Substitutions in a nanobody designed against ribosomal protein uS5

The target is small ribosomal subunit protein uS5 from Bacteroides thetaiotaomicron.

Target sequence: MAGVNNRVKVTNDIELKDRLVAINRVTKVTKGGRTFSFSAIVVVGNEEGIIGWGLGKAGEVTAAIAKGVESAKKNLVKVPVLKGTVPHEQSAKFGGAEVFIKPASHGTGVVAGGAMRAVLESVGITDVLAKSKGSSNPHNLVKATIEALSEMRDARMIAQNRGISVEKVFRG

Starting nanobody, numbered sequentially along the chain: EVQLVESGGGLVQAGGSLRLSCVASGITIGKSYMAWYRQPPGNERDWVATIFSSSTVSADSVKGRFTVSRDNAKNTLYLQMNSLEPEDTATYYCWDLKNEIWGQGTLVTVSS

This is the structural model for those sequences.
């Protein structure tokens, strides 16, 4: 489970940047009629392998985003990112979404849809091929992407298991 | 004490541009969650754009035309408004989430 084995707590030396993935206006039905609120899906990351996501709800957009950021900071995990890419191919599912992430060489860029791109860039990936199928729900896509990253093995572990250098892991 | 002071409003022709400023005192805006709102004549105050620590977001109605930014050295939040339309006529307010404080507003009138 990603949250148990690789969880990270916020410290003063972790510089986090936030990104809004989605903001939606939602209607709540109460005994007094209909009211509106906002739902914000946010990712935070240090661009050095730390990533978190959060959901915030409030009656105002800025407050919903702020709650999302605070929630994301409570869900930080560390994932393997080295030299701007991922160590190997990985897929994962959450809800109806399935994501596929593949290493890419320097200069490729982040080839991904919006929700996946937000996660990948926030974690510090600069070169990657990513795609999804099934659900396009941003909540499902974010969670599936973080799950895929969390299931990846460190390049040093891969090199050791195969008897090759870390550099060869990234080049193939 | 925390104060927000908006300026830069005025009369502008449709298709024109304006830049609004919101000078903050009593807070350091570099890490603040701040927003622009507008209140058209006879209507409720409506969200325009938010700046949070490293990102911005704008309402769909102004996306691509309005840009929020800040200058930490001047402790000032900006709203760059381009391609203005008569529907953009409103009093524009700067807002700070932490202190829940509004500025006094600056009037923007867009004539056809």
């Amino acid at each position: 489970m990603a949250g148990v084995n690789n969880r990270v707590k916020v410290t003063n030396d972790i510089e986090l940047k936030d990104r809004l993935v989605a903001i939606n206006r939602v209607t709540k039905v109460t005994k007094g009629g209909r009211t509106f609120s906002f739902s914000a899906i946010v990712v935070v990351g240090n661009e050095e392998g730390i990533i978190g996501w959060g959901l915030g709800k409030a009656g105002e957009v800025t407050a919903a985003i702020a709650k999302g950021v605070e929630s994301a900071k409570k869900n930080l995990v560390k994932v393997p990112v080295l030299k701007g890419t991922v160590p190997h191919e990985q897929s994962a599912k959450f809800g109806g979404a399935e994501v596929f992430i593949k290493p890419a060489s320097h200069g490729t860029g982040v080839v991904a849809g919006g929700a996946m791109r937000a996660v990948l860039e926030s974690v510090g990936i600069t070169d990657v091929l990513a795609k999804s199928k099934g659900s396009s729900n941003p909540h499902n896509l974010v969670k599936a992407t973080i799950e895929a990253l969390s299931e990846m093995r460190d390049a040093r572990m891969i090199a050791q298991n195969r008897g090759i250098s870390v550099e060869k892991v990234f080049r193939g | 004490e925390v104060q927000l002071v908006e300026s830069g409003g005025g009369l502008v022709q449709a298709g024109g541009s304006l830049r609004l400023s919101c000078v903050a005192s009593g807070i350091t805006i570099g890490k603040s969650y701040m927003a622009w709102y507008r209140q058209p004549p006879g209507n409720e105050r409506d969200w325009v754009a938010t700046i949070f620590s490293s990102s911005t977001v704008s309402a769909d109605s102004v996306k691509g035309r309005f840009t929020v930014s800040r200058d930490n050295a001047k402790n000032t939040l900006y709203l760059q408004m381009n391609s203005l339309e008569p529907e953009d006529t409103a009093t524009y307010y700067c807002w700070d989430l932490k202190n829940e404080i509004w500025g006094q507003g600056t009037l923007v009138t867009v004539s056809s």

All structures and binding outcomes here come from computational prediction, and none has been measured.

The first mutant combines F52→Y and S53→T in CDR2 with L97→V in CDR3. It is a poorer predicted binder than the starting design, which serves as the reference. The nanobody's F52 lies against target D18, R19 and L20 on a strand and I65 on a helix. Tyrosine keeps D18 and I65 but trades the packing on R19 and L20 for a hydrogen bond to the L20 backbone. T53 still hydrogen bonds to target D18, and V97 still touches target T62 and A63. The lost packing is a plausible cost, though the three substitutions cannot be separated.

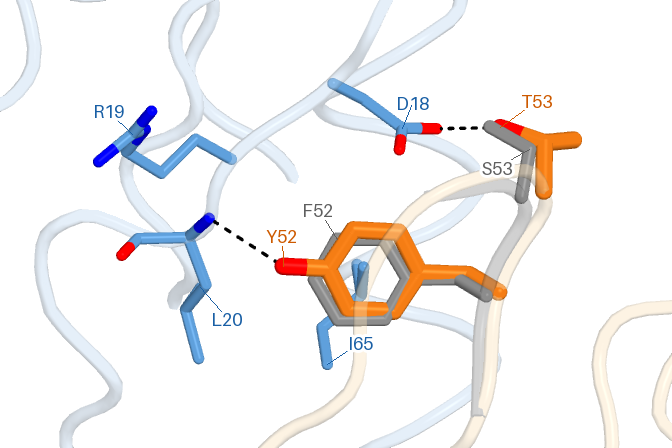
F52→Y and S53→T near target D18, R19, L20 and I65, with old side chains in gray, new ones in orange and target residues in blue. The close-ups each come from a single predicted structure, whose polar contacts are dashed; the text follows the consensus of the predictions, so the two can differ.

Pairing T50→I in CDR2 with L97→E gives a far poorer predicted binder, for which no reliable complex emerges. In the reference, T50 packs against and hydrogen bonds to target T62, while L97 covers target T62 and A63. The mutant removes a hydroxyl on one side of T62 and adds a charge on the other, but which change matters is unresolved.

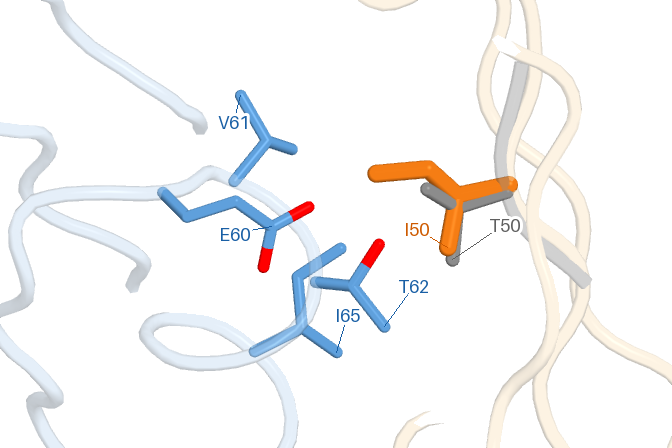
T50→I overlaid on the reference pose, with target E60, V61, T62 and I65.

The next mutant carries Y33→R in CDR1 with S54→D and S55→N in CDR2. It too is a far poorer predicted binder, and its placement is uncertain. The Y33 ring normally spreads over target T62, I65, A66 and V69, a largely nonpolar helix face that should suit arginine less well. Both serines hydrogen bond to target D18, so an aspartate at 54 may also bring like charges together.

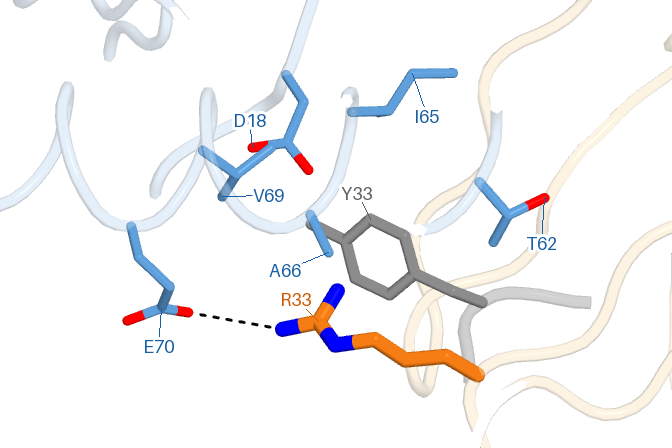
Y33→R with target D18, T62, I65, A66, V69 and E70.

With T50→I and S53→I together, the nanobody is again a much poorer predicted binder and has no dependable binding mode. The two hydroxyls in the reference bond to target T62 and D18, respectively. Losing both at once may be too much for this sequence, although that says little about either isoleucine alone.

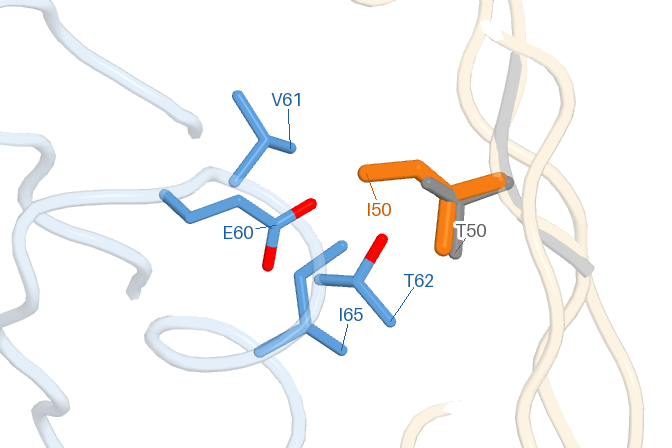
T50→I superimposed on the reference pose, beside target E60, V61, T62 and I65.

Combining T28→N in CDR1 with F52→M and L97→E yields a better predicted binder. Position 28 has no lasting contact with the target in either form. M52 retains target D18, R19 and I65, though not L20, and E97 reaches target A66 as well as T62 and A63. The nanobody's S53 gains a backbone hydrogen bond to target D18, while its Y33 leaves target T62. Flexible methionine may let CDR2 settle against the strand, but the credit belongs to the set. All three substitutions enter the new reference.

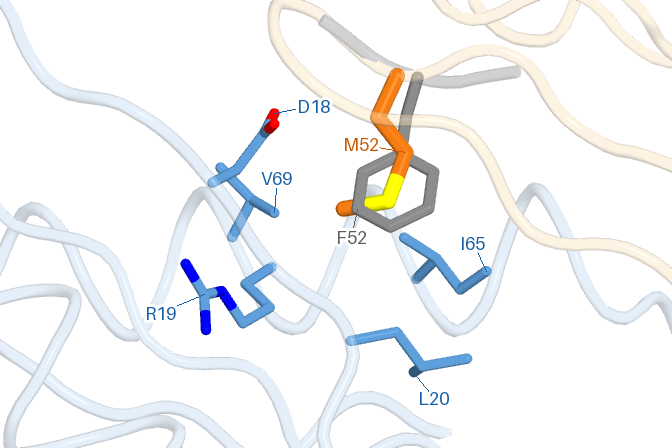
F52→M among target D18, R19, L20, I65 and V69.

A CDR2 mutant with T50→Q, S53→R and V57→A is a far poorer predicted binder than this reference. It cannot be placed with confidence, so only the old contacts offer clues. Glutamine puts a longer polar group where T50 meets target T62, arginine replaces a compact hydrogen-bonding partner of target D18, and alanine shortens the side chain resting on target L20. Any of these could contribute.

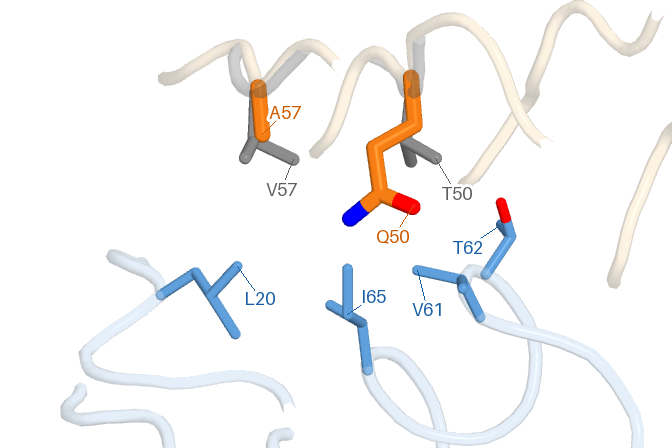
T50→Q and V57→A overlaid on the reference pose, with target L20, V61, T62 and I65.

S53→I, this time with E100→K in CDR3, makes a better predicted binder. I53 gives up the side-chain hydrogen bond to target D18 but keeps the backbone one, so the hydroxyl appears dispensable here. Position 100 makes no steady contact before or after. Elsewhere in the nanobody, T50 gains packing on target I65 and framework Y37 gains a hydrogen bond to target T62, while Y37 loses its packing on target E60 and Y33 loses target A66. These mixed changes do not clearly explain the gain. Both substitutions are carried forward.

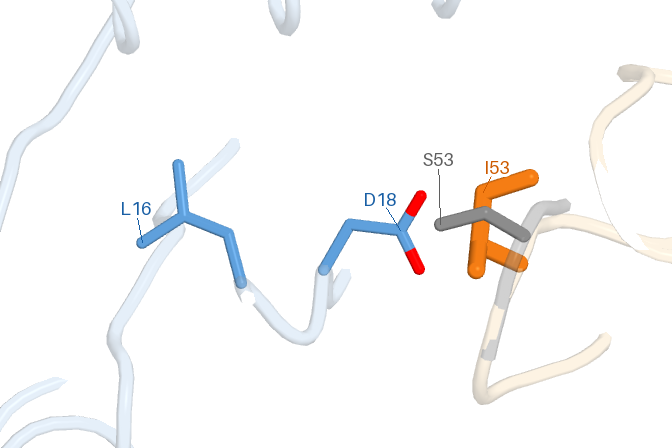
S53→I beside target L16 and D18.

The mutant with V57→L and E97→Y is a poorer predicted binder. L57 rests on target L20 just as valine does, while Y97 keeps target A63 and A66 but loses T62. The nanobody's Y37 bond to T62 and its T50 contact with I65 also disappear, although Y33 and W95 pick up packing on target A66 and E60, respectively. The larger side chains may shift how the nanobody sits on the helix.

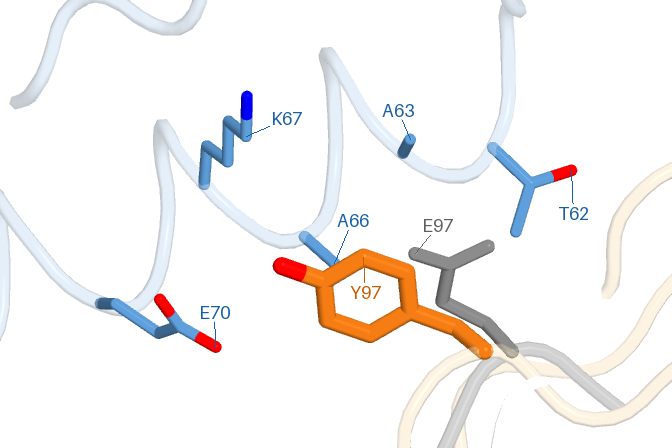
E97→Y with target T62, A63, A66, K67 and E70.

Introducing T50→H and S54→G produces a far poorer predicted binder with no convincing docked arrangement. In the reference, T50 sits against target T62 and I65, where a polar ring may fit badly. S54 touches target K17 and hydrogen bonds to target D18 through both backbone and side chain. Glycine removes that side chain and could loosen the loop.

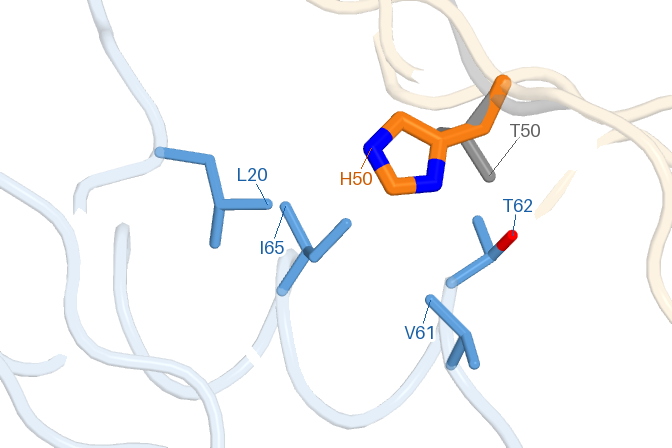
T50→H superimposed on the reference pose, with target L20, V61, T62 and I65.

T50→P with E97→Y also gives a poorer predicted binder. P50 touches target V61 and I65 but has no contact with T62, while Y97 covers the same target residues as glutamate. The nanobody's A35 and Y37 lose T62 as well, with Y37 turning to target E60, and Y33 regains target A66. S54 loses its backbone bond to target D18, perhaps because proline constrains CDR2. Tyrosine at 97 has now appeared in two setbacks, though never alone.

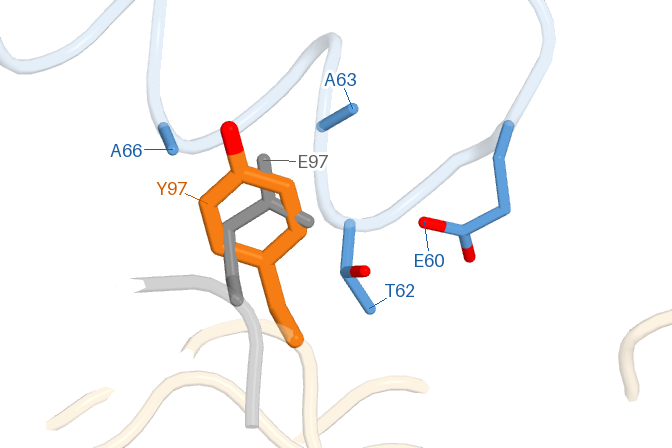
E97→Y near target E60, T62, A63 and A66.

The single substitution T50→I makes a better predicted binder and becomes the reference. Isoleucine forfeits the hydrogen bond to target T62 but packs on V61, T62 and I65 together, suggesting that this helix patch rewards nonpolar coverage. The nanobody's Y37 moves its hydrogen bond from T62 to target E60 and packs there, and Y33 regains target A66, while A35 leaves T62 and S54 loses one bond to target D18. The same substitution appeared in two far poorer predicted binders built on the starting sequence, one with E97 and one with I53. Both residues are present now, so its effect evidently depends on the wider sequence.

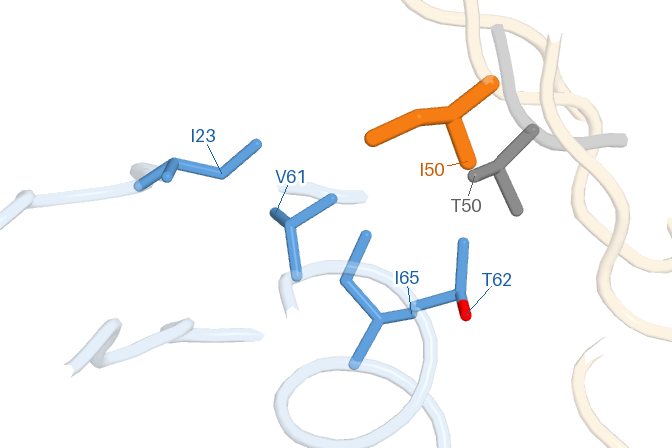
T50→I with target I23, V61, T62 and I65.

I50→G, by itself, leaves a far poorer predicted binder. Glycine makes no steady contact where isoleucine touched target V61, T62 and I65. The loss spreads to the framework, where D46 loses a salt bridge to target R25, W47 leaves target I23, and Y37 stops packing on target E60. The nanobody's A35 and Y37 return to target T62 and S54 recovers a bond to target D18, but these do not compensate. The side chain at 50 seems to support the contacts around it.

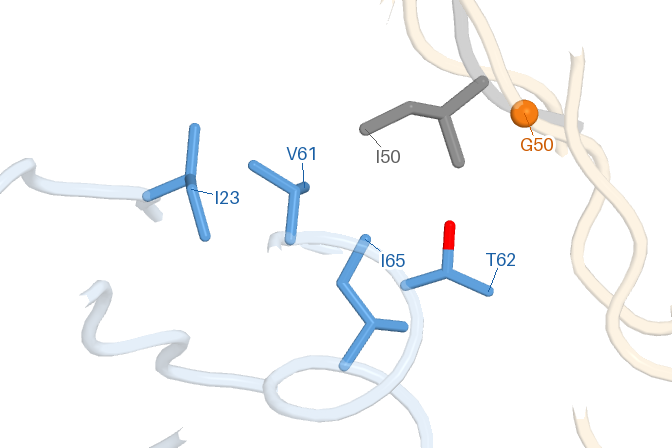
I50→G beside target I23, V61, T62 and I65.

A mutant bearing N28→T in CDR1, T56→E in CDR2 and N99→S in CDR3 is an essentially equivalent predicted binder. None of these positions engages the target steadily with either side chain, which fits the neutral result. It also suggests that N28 contributed little to the earlier gain. The reference is retained.

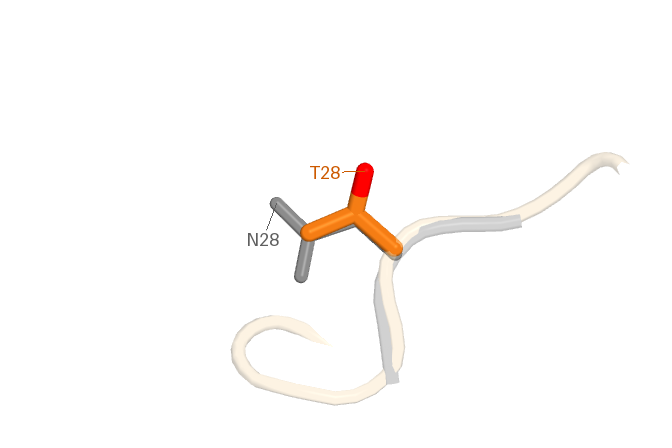
N28→T, with no target residue close enough to be drawn.

M52→Y alone results in a far poorer predicted binder, with no trustworthy placement on the target. In the current reference, methionine contacts target D18, R19, L20 and I65, bridging strand and helix. A rigid ring with a hydroxyl at its tip probably fits this space less well than a flexible nonpolar chain. This agrees with the first mutant, which also had tyrosine here.

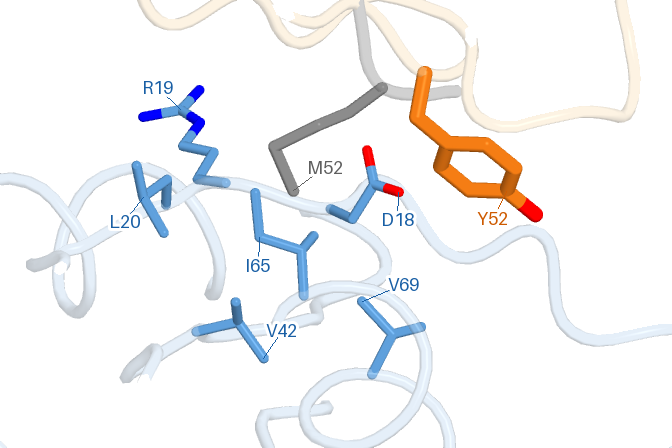
M52→Y overlaid on the reference pose, with target D18, R19, L20, V42, I65 and V69.

The mutant with only I50→L is a poorer predicted binder. Leucine keeps target V61 and I65 but loses T62, and added hydrogen bonds from S54 to target D18 and from E97 to target T62 do not make up the difference. Since the two side chains are isomers, shape is the likely cause: isoleucine branches nearer the backbone, as threonine does, and both of those reach T62.

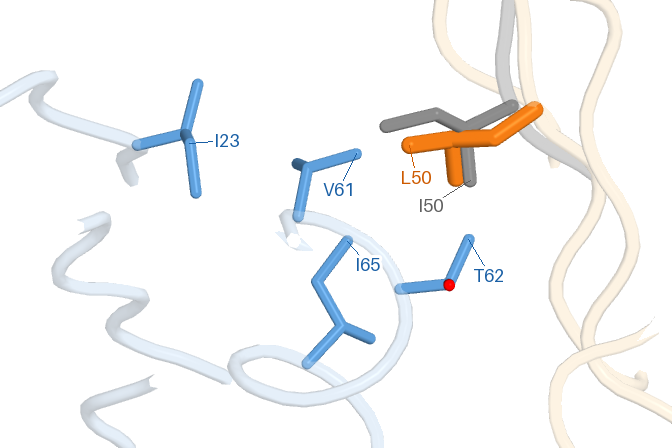
I50→L with target I23, V61, T62 and I65.

The best design overall is therefore the reference obtained with the single T50→I substitution. It carries T28→N, T50→I, F52→M, S53→I, L97→E and E100→K, has a confidently modelled interface, and is a far better predicted binder than the starting nanobody.

Final sequence: EVQLVESGGGLVQAGGSLRLSCVASGINIGKSYMAWYRQPPGNERDWVAIIMISSTVSADSVKGRFTVSRDNAKNTLYLQMNSLEPEDTATYYCWDEKNKIWGQGTLVTVSS

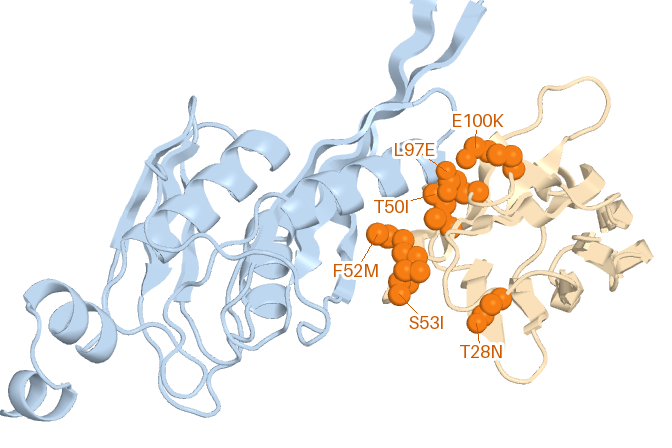
The final complex, with the target in pale blue, the nanobody in pale orange and side chains that differ from the start as orange spheres.

The predictions favor a binder that covers the target helix from V61 to V69 while holding the strand around D18. On the helix, they favor isoleucine at nanobody position 50 against V61, T62 and I65, with the Y33 ring over I65, A66 and V69. Methionine at 52 spans strand and helix, and the backbone of I53, together with S54 and S55, hydrogen bonds to target D18. Glutamate at 97 suits target T62 and A63, though it was never tested alone. The remaining contacts include V57 on target L20, Y37 and W95 bonded to target E60, W47 on target I23, F38 and V61, and D46 paired with target R25.

The clearest choices to avoid, in these predictions, are glycine or leucine at 50 and tyrosine at 52. Glutamine, histidine or proline at 50, arginine at 33, replacement of S54 and tyrosine at 97 are also suspect, but appear only alongside other substitutions. Positions 28, 56 and 99 seem to tolerate change.